# Substitutions in a minibinder against Spiroplasma L7Ae

The target is the putative 50S ribosomal protein L7Ae from Spiroplasma, or possibly one domain of it. The binding site is a mostly helical surface where aromatic side chains lie among lysines and polar residues.

Target sequence: MDEKGYNYLGLAMKARKISTGSTLLEQIKKKKVFLVLSVKTMGQTQEKRFSQKCFFYQIPYFNLLNETTLYEKLGINNIKVFGITDINLAKQIIGLITM

Starting binder sequence: SLYRRLLRIVLRYLGEELGDSSEEEIEEIARDYASEMLQDAVEEIREELGSGASEEEIERVARRYARLIVRWVVSYYRKDKRRQQ

Backbone model:
Amino acid sequence: MDEKGYNYLGLAMKARKISTGSTLLEQIKKKKVFLVLSVKTMGQTQEKRFSQKCFFYQIPYFNLLNETTLYEKLGINNIKVFGITDINLAKQIIGLITM
Amino acid sequence: SLYRRLLRIVLRYLGEELGDSSEEEIEEIARDYASEMLQDAVEEIREELGSGASEEEIERVARRYARLIVRWVVSYYRKDKRRQQ
């Protein structure tokens, strides 16, 4: 994902359109999430779980975030997976990934 | 039970997709890769159908979820197997 994608992720965070942590799986089930992104270095057990949940509930999922870039651009060092809860921001990010 | 019914369908479809695997291996794959989705699917089927659904309705919806589960499991299992080589 290029720099523009990380900028959109930052915008989603500032707008409080991000789900993380223990509530993310529940919000995926409730159809509140329109895109899920995880860091490449996430452990295989958790990556499998989110890949599976997103596939089952038909949520776009990409295991492509760079942990160093998250820290340098956004100051994030302890969040491995992000749910985008705004459909327009999700579409913008998906468009940048799939070009 | 609905879980066991769904599991039987999943095992059949997995066997068809992974035809060079034994029945014991197919059961292990389902246990390792499908267990959480089976639980989720049971919840979703109950919400979708409610009480009083016909056997035909239950079978149709169960097959839909089973195909979804198997699609993910086959894709992920094959990816996992390649990593281990």

The 85-residue binder sets its second and third helices against target K48 through Y57, with target K29 nearby. Every structure and binding outcome here comes from computation rather than measurement. Each trial modifies the best design so far, called the incumbent, and substitutions always refer to the binder.

## Trial 1: M37L

Binder M37, in helix 2, rests against target Q52 and F56. With leucine in its place, predicted binding gets worse. L37 keeps both partners, but binder E44 loses touch with target Y57. A branched side chain may fit here less comfortably than flexible methionine.

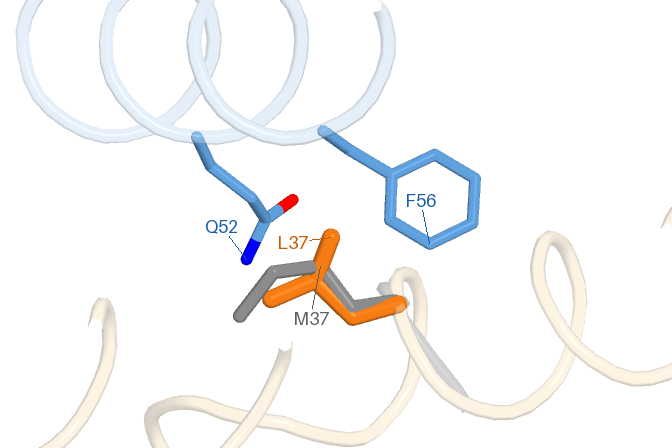
M37L beside target Q52 and F56, with the old side chain gray, the new one orange and target residues blue. These views use one predicted model apiece and draw its polar contacts as dashes; the text goes by what most predictions agree on, which may be fewer bonds.

## Trial 2: M37F/Y65R

Both M37 and Y65, in helix 3, lie against target F56. Judged against the incumbent, M37F/Y65R confers diminished binding in the model. F37 retains methionine's partners, but R65 only grazes F56, and the binder's salt bridges to target K29 disappear. Poorer enclosure of F56 is a plausible cause, though neither substitution is isolated.

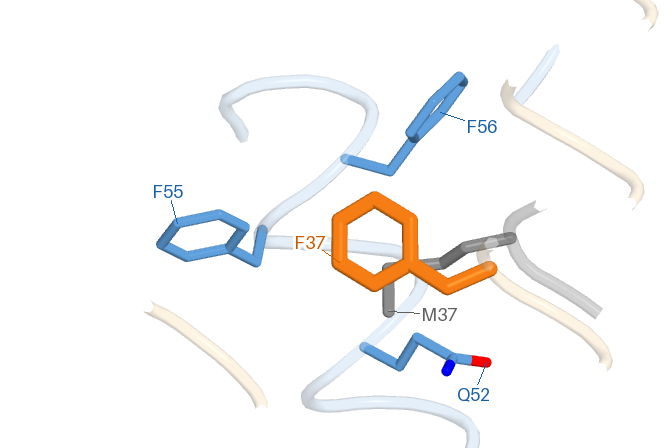
M37F with target Q52, F55 and F56.

## Trial 3: D40S/E44I

In helix 2, D40 forms salt bridges with target K29 and K53 and touches F56, while E44 meets F56 and Y57. With D40S/E44I, affinity is expected to fall sharply. The variant has no reliable bound arrangement, so its contacts cannot be read. Both substitutions remove negative charge near target lysines, but their effects cannot be separated.

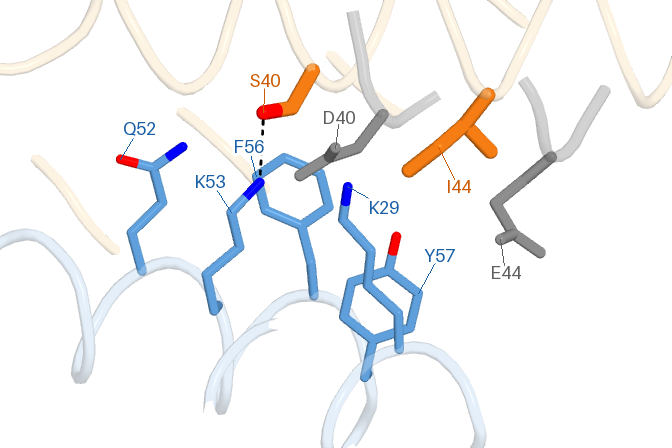
D40S/E44I with target K29, Q52, K53, F56 and Y57.

## Trial 4: D40F/L68W

D40 pairs with target K29 and K53, and L68, in helix 3, lies against target F55 and F56. When both become aromatic, predicted binding gets better, and D40F/L68W becomes the incumbent.

F40 lies against target K53, F56 and Y57. W68 keeps leucine's partners, reaches Q58 and hydrogen-bonds to the backbone of F55 and F56, while binder E44 gains a hydrogen bond to Y57. Broader coverage of the aromatic patch apparently outweighs the salt bridges lost from D40 and binder E36, though this trial cannot apportion the credit.

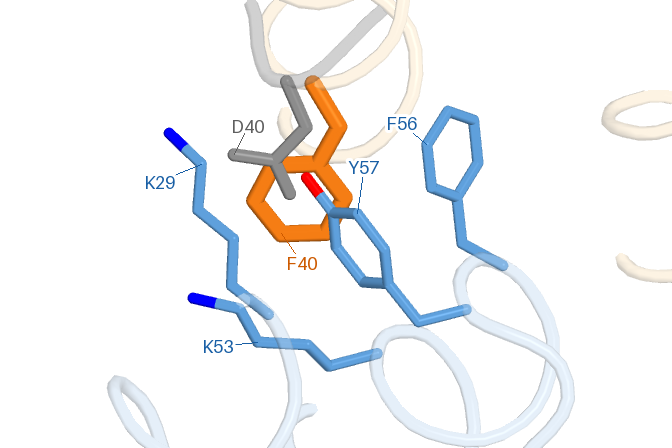
D40F with target K29, K53, F56 and Y57.

## Trial 5: Y33W/E47D

In helix 2, Y33 rests against target K48, and binder E47 just brushes target K29. Relative to the incumbent, Y33W/E47D confers greatly diminished predicted binding. W33 still meets K48 and adds a backbone hydrogen bond to target Q52, while D47 has no lasting partner. These modest changes do not explain so large a loss.

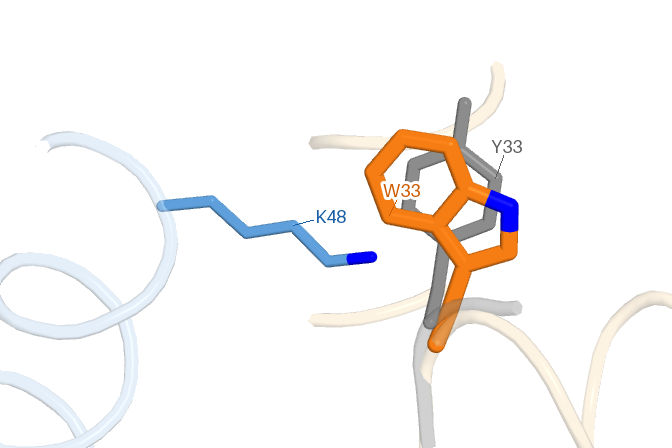
Y33W with target K48.

## Trial 6: E43K/Y65L

Binder E43 forms a salt bridge with target K29, and Y65 touches target F56. With E43K/Y65L, affinity will probably decrease greatly. The model cannot place the binder with confidence. K43 may repel K29, and leucine may cover F56 less well than a ring; either could contribute.

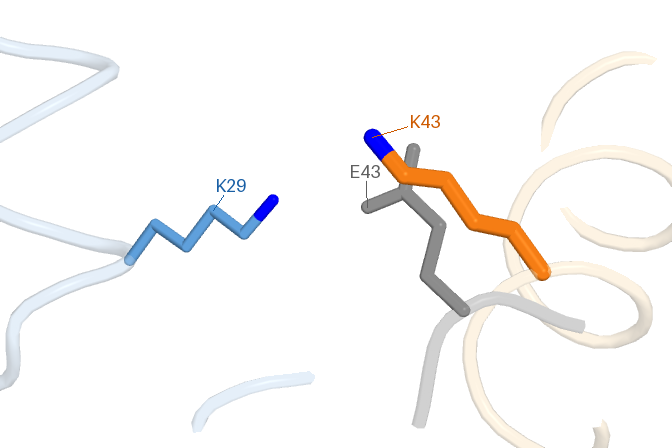
E43K with target K29.

## Trial 7: W68K

W68 contacts target F55, F56 and Q58 and hydrogen-bonds to the target backbone. With lysine here, computed binding gets worse. K68 still lies along both phenylalanines and bonds to the backbone of F56, but it loses Q58 and the bond to F55. A narrow, flexible chain seems only a partial replacement for the broad indole ring.

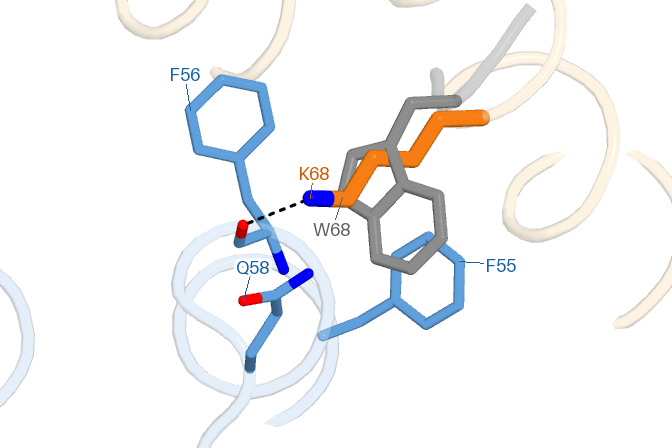
W68K with target F55, F56 and Q58.

## Trial 8: A34G/W72F

A34, in helix 2, has no persistent target contact, whereas W72, in helix 3, meets target K48, S51, Q52 and F55 and hydrogen-bonds to S51. Against the incumbent, A34G/W72F is predicted to weaken binding. F72 loses K48 and the hydrogen bond, and binder W68 loses its bonds to the target backbone. The smaller ring may seat helix 3 less well, and glycine may loosen helix 2.

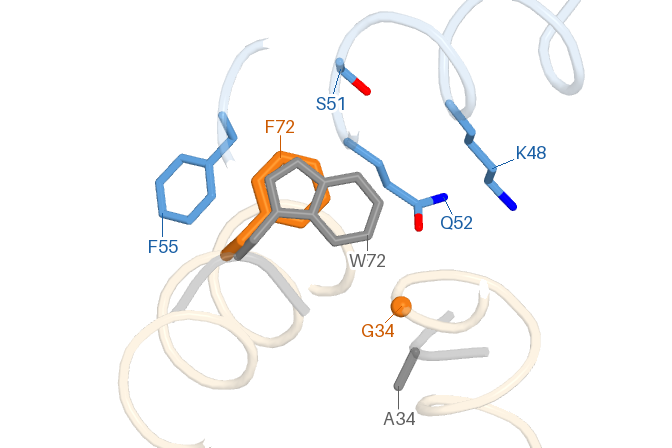
A34G/W72F with target K48, S51, Q52 and F55.

## Trial 9: E44F/W68I

E44 touches target F56 and hydrogen-bonds to Y57, while W68 spans target F55, F56 and Q58. With E44F/W68I, affinity is expected to drop steeply. No dependable complex emerges. Neither new side chain can form hydrogen bonds, which suggests that hydrophobicity alone does not satisfy this patch.

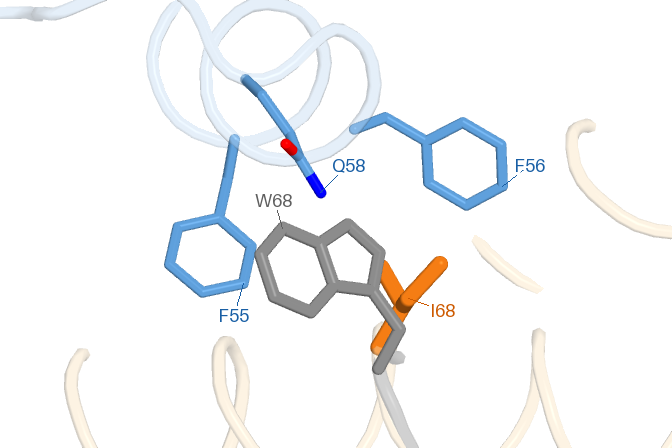
W68I with target F55, F56 and Q58.

## Trial 10: E44K/W72F

E44 sits against target F56 and Y57, and W72 against the stretch from target K48 to F55. When it comes to E44K/W72F, predicted binding gets much worse. The binder's placement is again uncertain. Reversing a charge near a lysine-rich surface may compound the loss of the indole. Every replacement of E44 so far has accompanied a large loss, but always alongside another substitution.

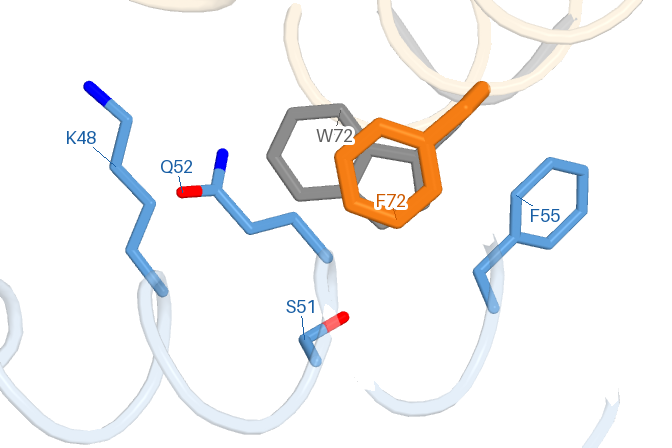
W72F, with the variant overlaid on the earlier design's pose, beside target K48, S51, Q52 and F55.

## Trial 11: A34G

A34 has no regular partner on the target. Compared with the incumbent, A34G alone confers diminished binding in the model. G34 has no partner either, yet other contacts shift: those from binder Y33, W72 and D80 to target K48, S51 and Q44, respectively, are lost. Glycine favors helices less than alanine does, so the effect is probably indirect.

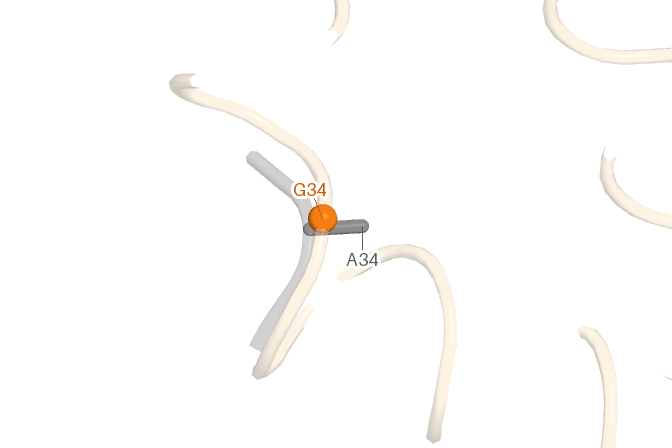
A34G, with no target residue near enough to be drawn.

## Trial 12: Y33E

The ring of Y33 lies against target K48. With glutamate here, affinity will probably increase, and the variant becomes the incumbent, carrying Y33E/D40F/L68W.

E33 forms a salt bridge with K48, and its backbone hydrogen-bonds to target Q52. Binder W72 gives up its contact with K48 and its hydrogen bond to S51. Charge pairing is the likelier source of the gain, since W33 also made the backbone bond in a variant that fared poorly.

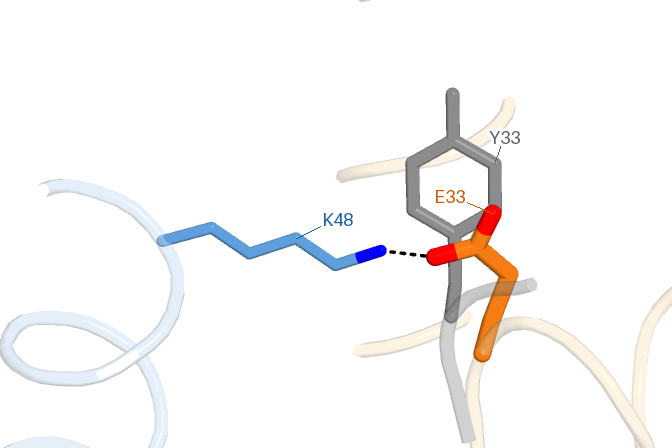
Y33E with target K48.

## Trial 13: E23P/A34G

Neither E23 nor A34, both in helix 2, makes lasting contact with the target. With E23P/A34G, predicted binding gets worse. The new residues also stay clear of the target, but binder E33 loses its backbone bond to target Q52. Both can destabilize a helix, although the earlier result for A34G alone means that proline need not be responsible.

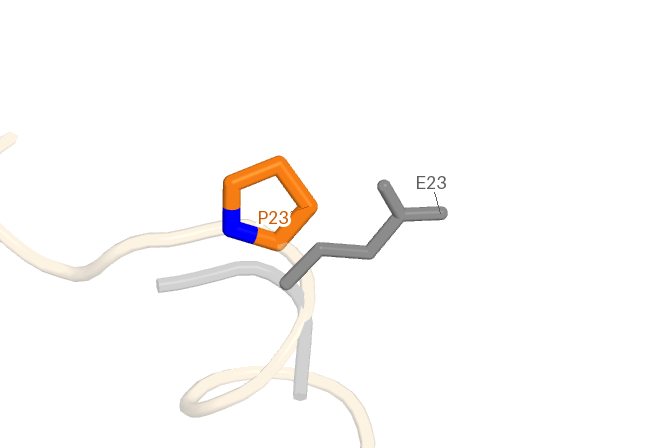
E23P, with no target residue within drawing range.

## Trial 14: E33T/Y76M

E33 pairs with target K48, and Y76, in helix 3, rests against the same lysine. Judged against the incumbent, E33T/Y76M confers much weaker computed binding. T33 keeps the backbone bond to target Q52 but forms no salt bridge, and M76 makes no sustained contact. Releasing K48 from both sides probably accounts for the loss.

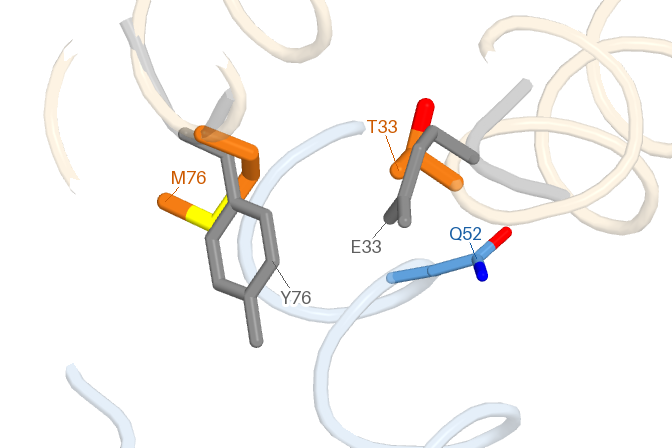
E33T/Y76M, with the old binder overlaid on the new pose, beside target Q52.

## Trial 15: F40A

F40 covers target K53, F56 and Y57. With alanine here, affinity is expected to stay about the same, and the incumbent is retained. A40 touches only F56, while binder E44 trades its hydrogen bond to Y57 for a salt bridge with target K31. The ring thus seems dispensable, suggesting that the gain from D40F/L68W owes more to tryptophan, or to removing aspartate.

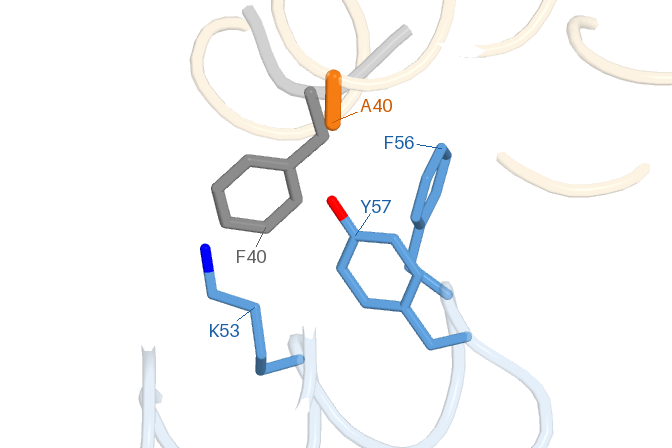
F40A with target K53, F56 and Y57.

## Trial 16: W68K

W68 still engages target F55, F56 and Q58, now in a binder carrying E33. When lysine replaces it, predicted binding gets worse. As before, K68 misses Q58 and the backbone of F55, and this time binder R71 also loses F55. The repeated result supports a preference for the indole.

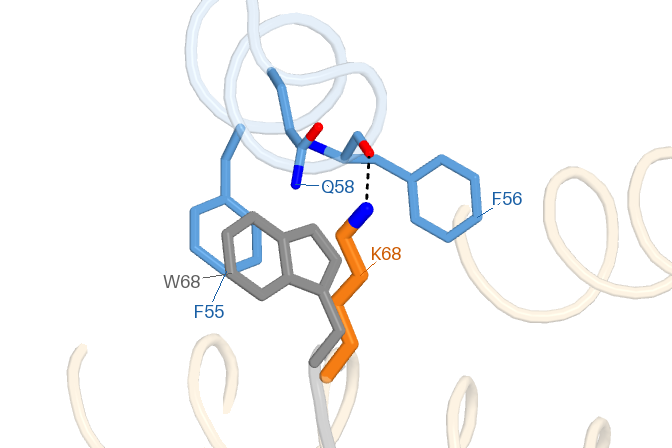
W68K with target F55, F56 and Q58.

## Trial 17: W72F

In the incumbent, W72 lies against target S51, Q52 and F55. On its own, W72F confers greatly diminished binding in the model. F72 keeps Q52 and F55 but no longer reaches S51, and binder R71 loses F55. Because the hydrogen bond to S51 is already absent from the incumbent, tryptophan's size and shape probably matter more than that bond.

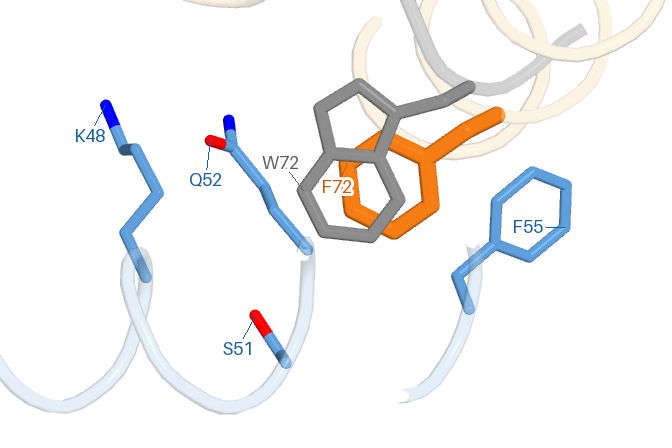
W72F with target K48, S51, Q52 and F55.

## Trial 18: D20E/D32E

D20 lies in a loop with no steady target partner, and D32, in helix 2, only skims target K48. With D20E/D32E, affinity will probably stay about the same, so the incumbent stands. Neither position gains a contact, although binder E47 forms a salt bridge with target K29. Lengthening these peripheral acids appears to matter little.

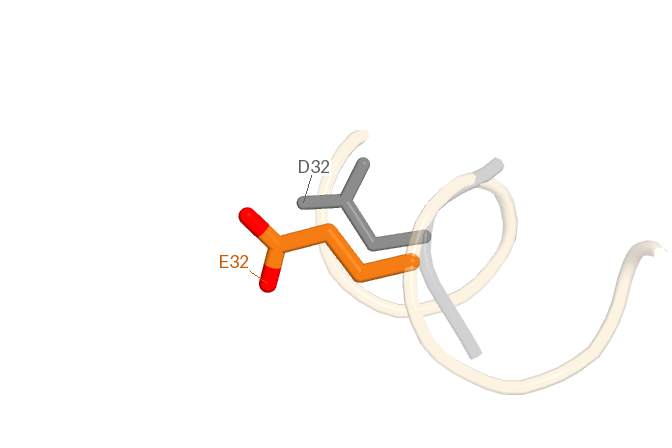
D32E, with no target residue close enough to appear.

## The resulting design and what the target favors

The best design carries Y33E/D40F/L68W. It is predicted to bind better than the starting design, and its interface is modelled with confidence.

Final binder sequence: SLYRRLLRIVLRYLGEELGDSSEEEIEEIARDEASEMLQFAVEEIREELGSGASEEEIERVARRYARWIVRWVVSYYRKDKRRQQ

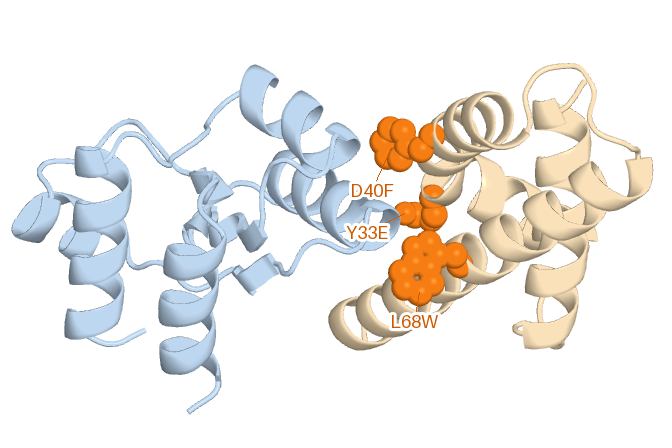
The final complex, with the target pale blue, the binder pale orange and side chains that differ from the start as orange spheres.

The predictions favor a binder that encloses target F55 and F56 and offers acids to the flanking lysines. Tryptophan is preferred at binder position 68, where it combines broad contact with hydrogen bonds to the target backbone, and at position 72, where it spans target S51, Q52 and F55. Methionine suits position 37, against target Q52 and F56, while position 40 accepts phenylalanine or alanine about equally. Glutamate at position 33 is favored for pairing with target K48.

Binder E43 opposite target K29, E44 beside Y57, Y65 against F56 and Y76 against K48 also appear worth keeping, though each was replaced only in combination. The predictions argue against smaller side chains at 68 or 72, lysines in place of the interface acids, and glycine at 34, which weakens modelled binding without any steady target contact of its own.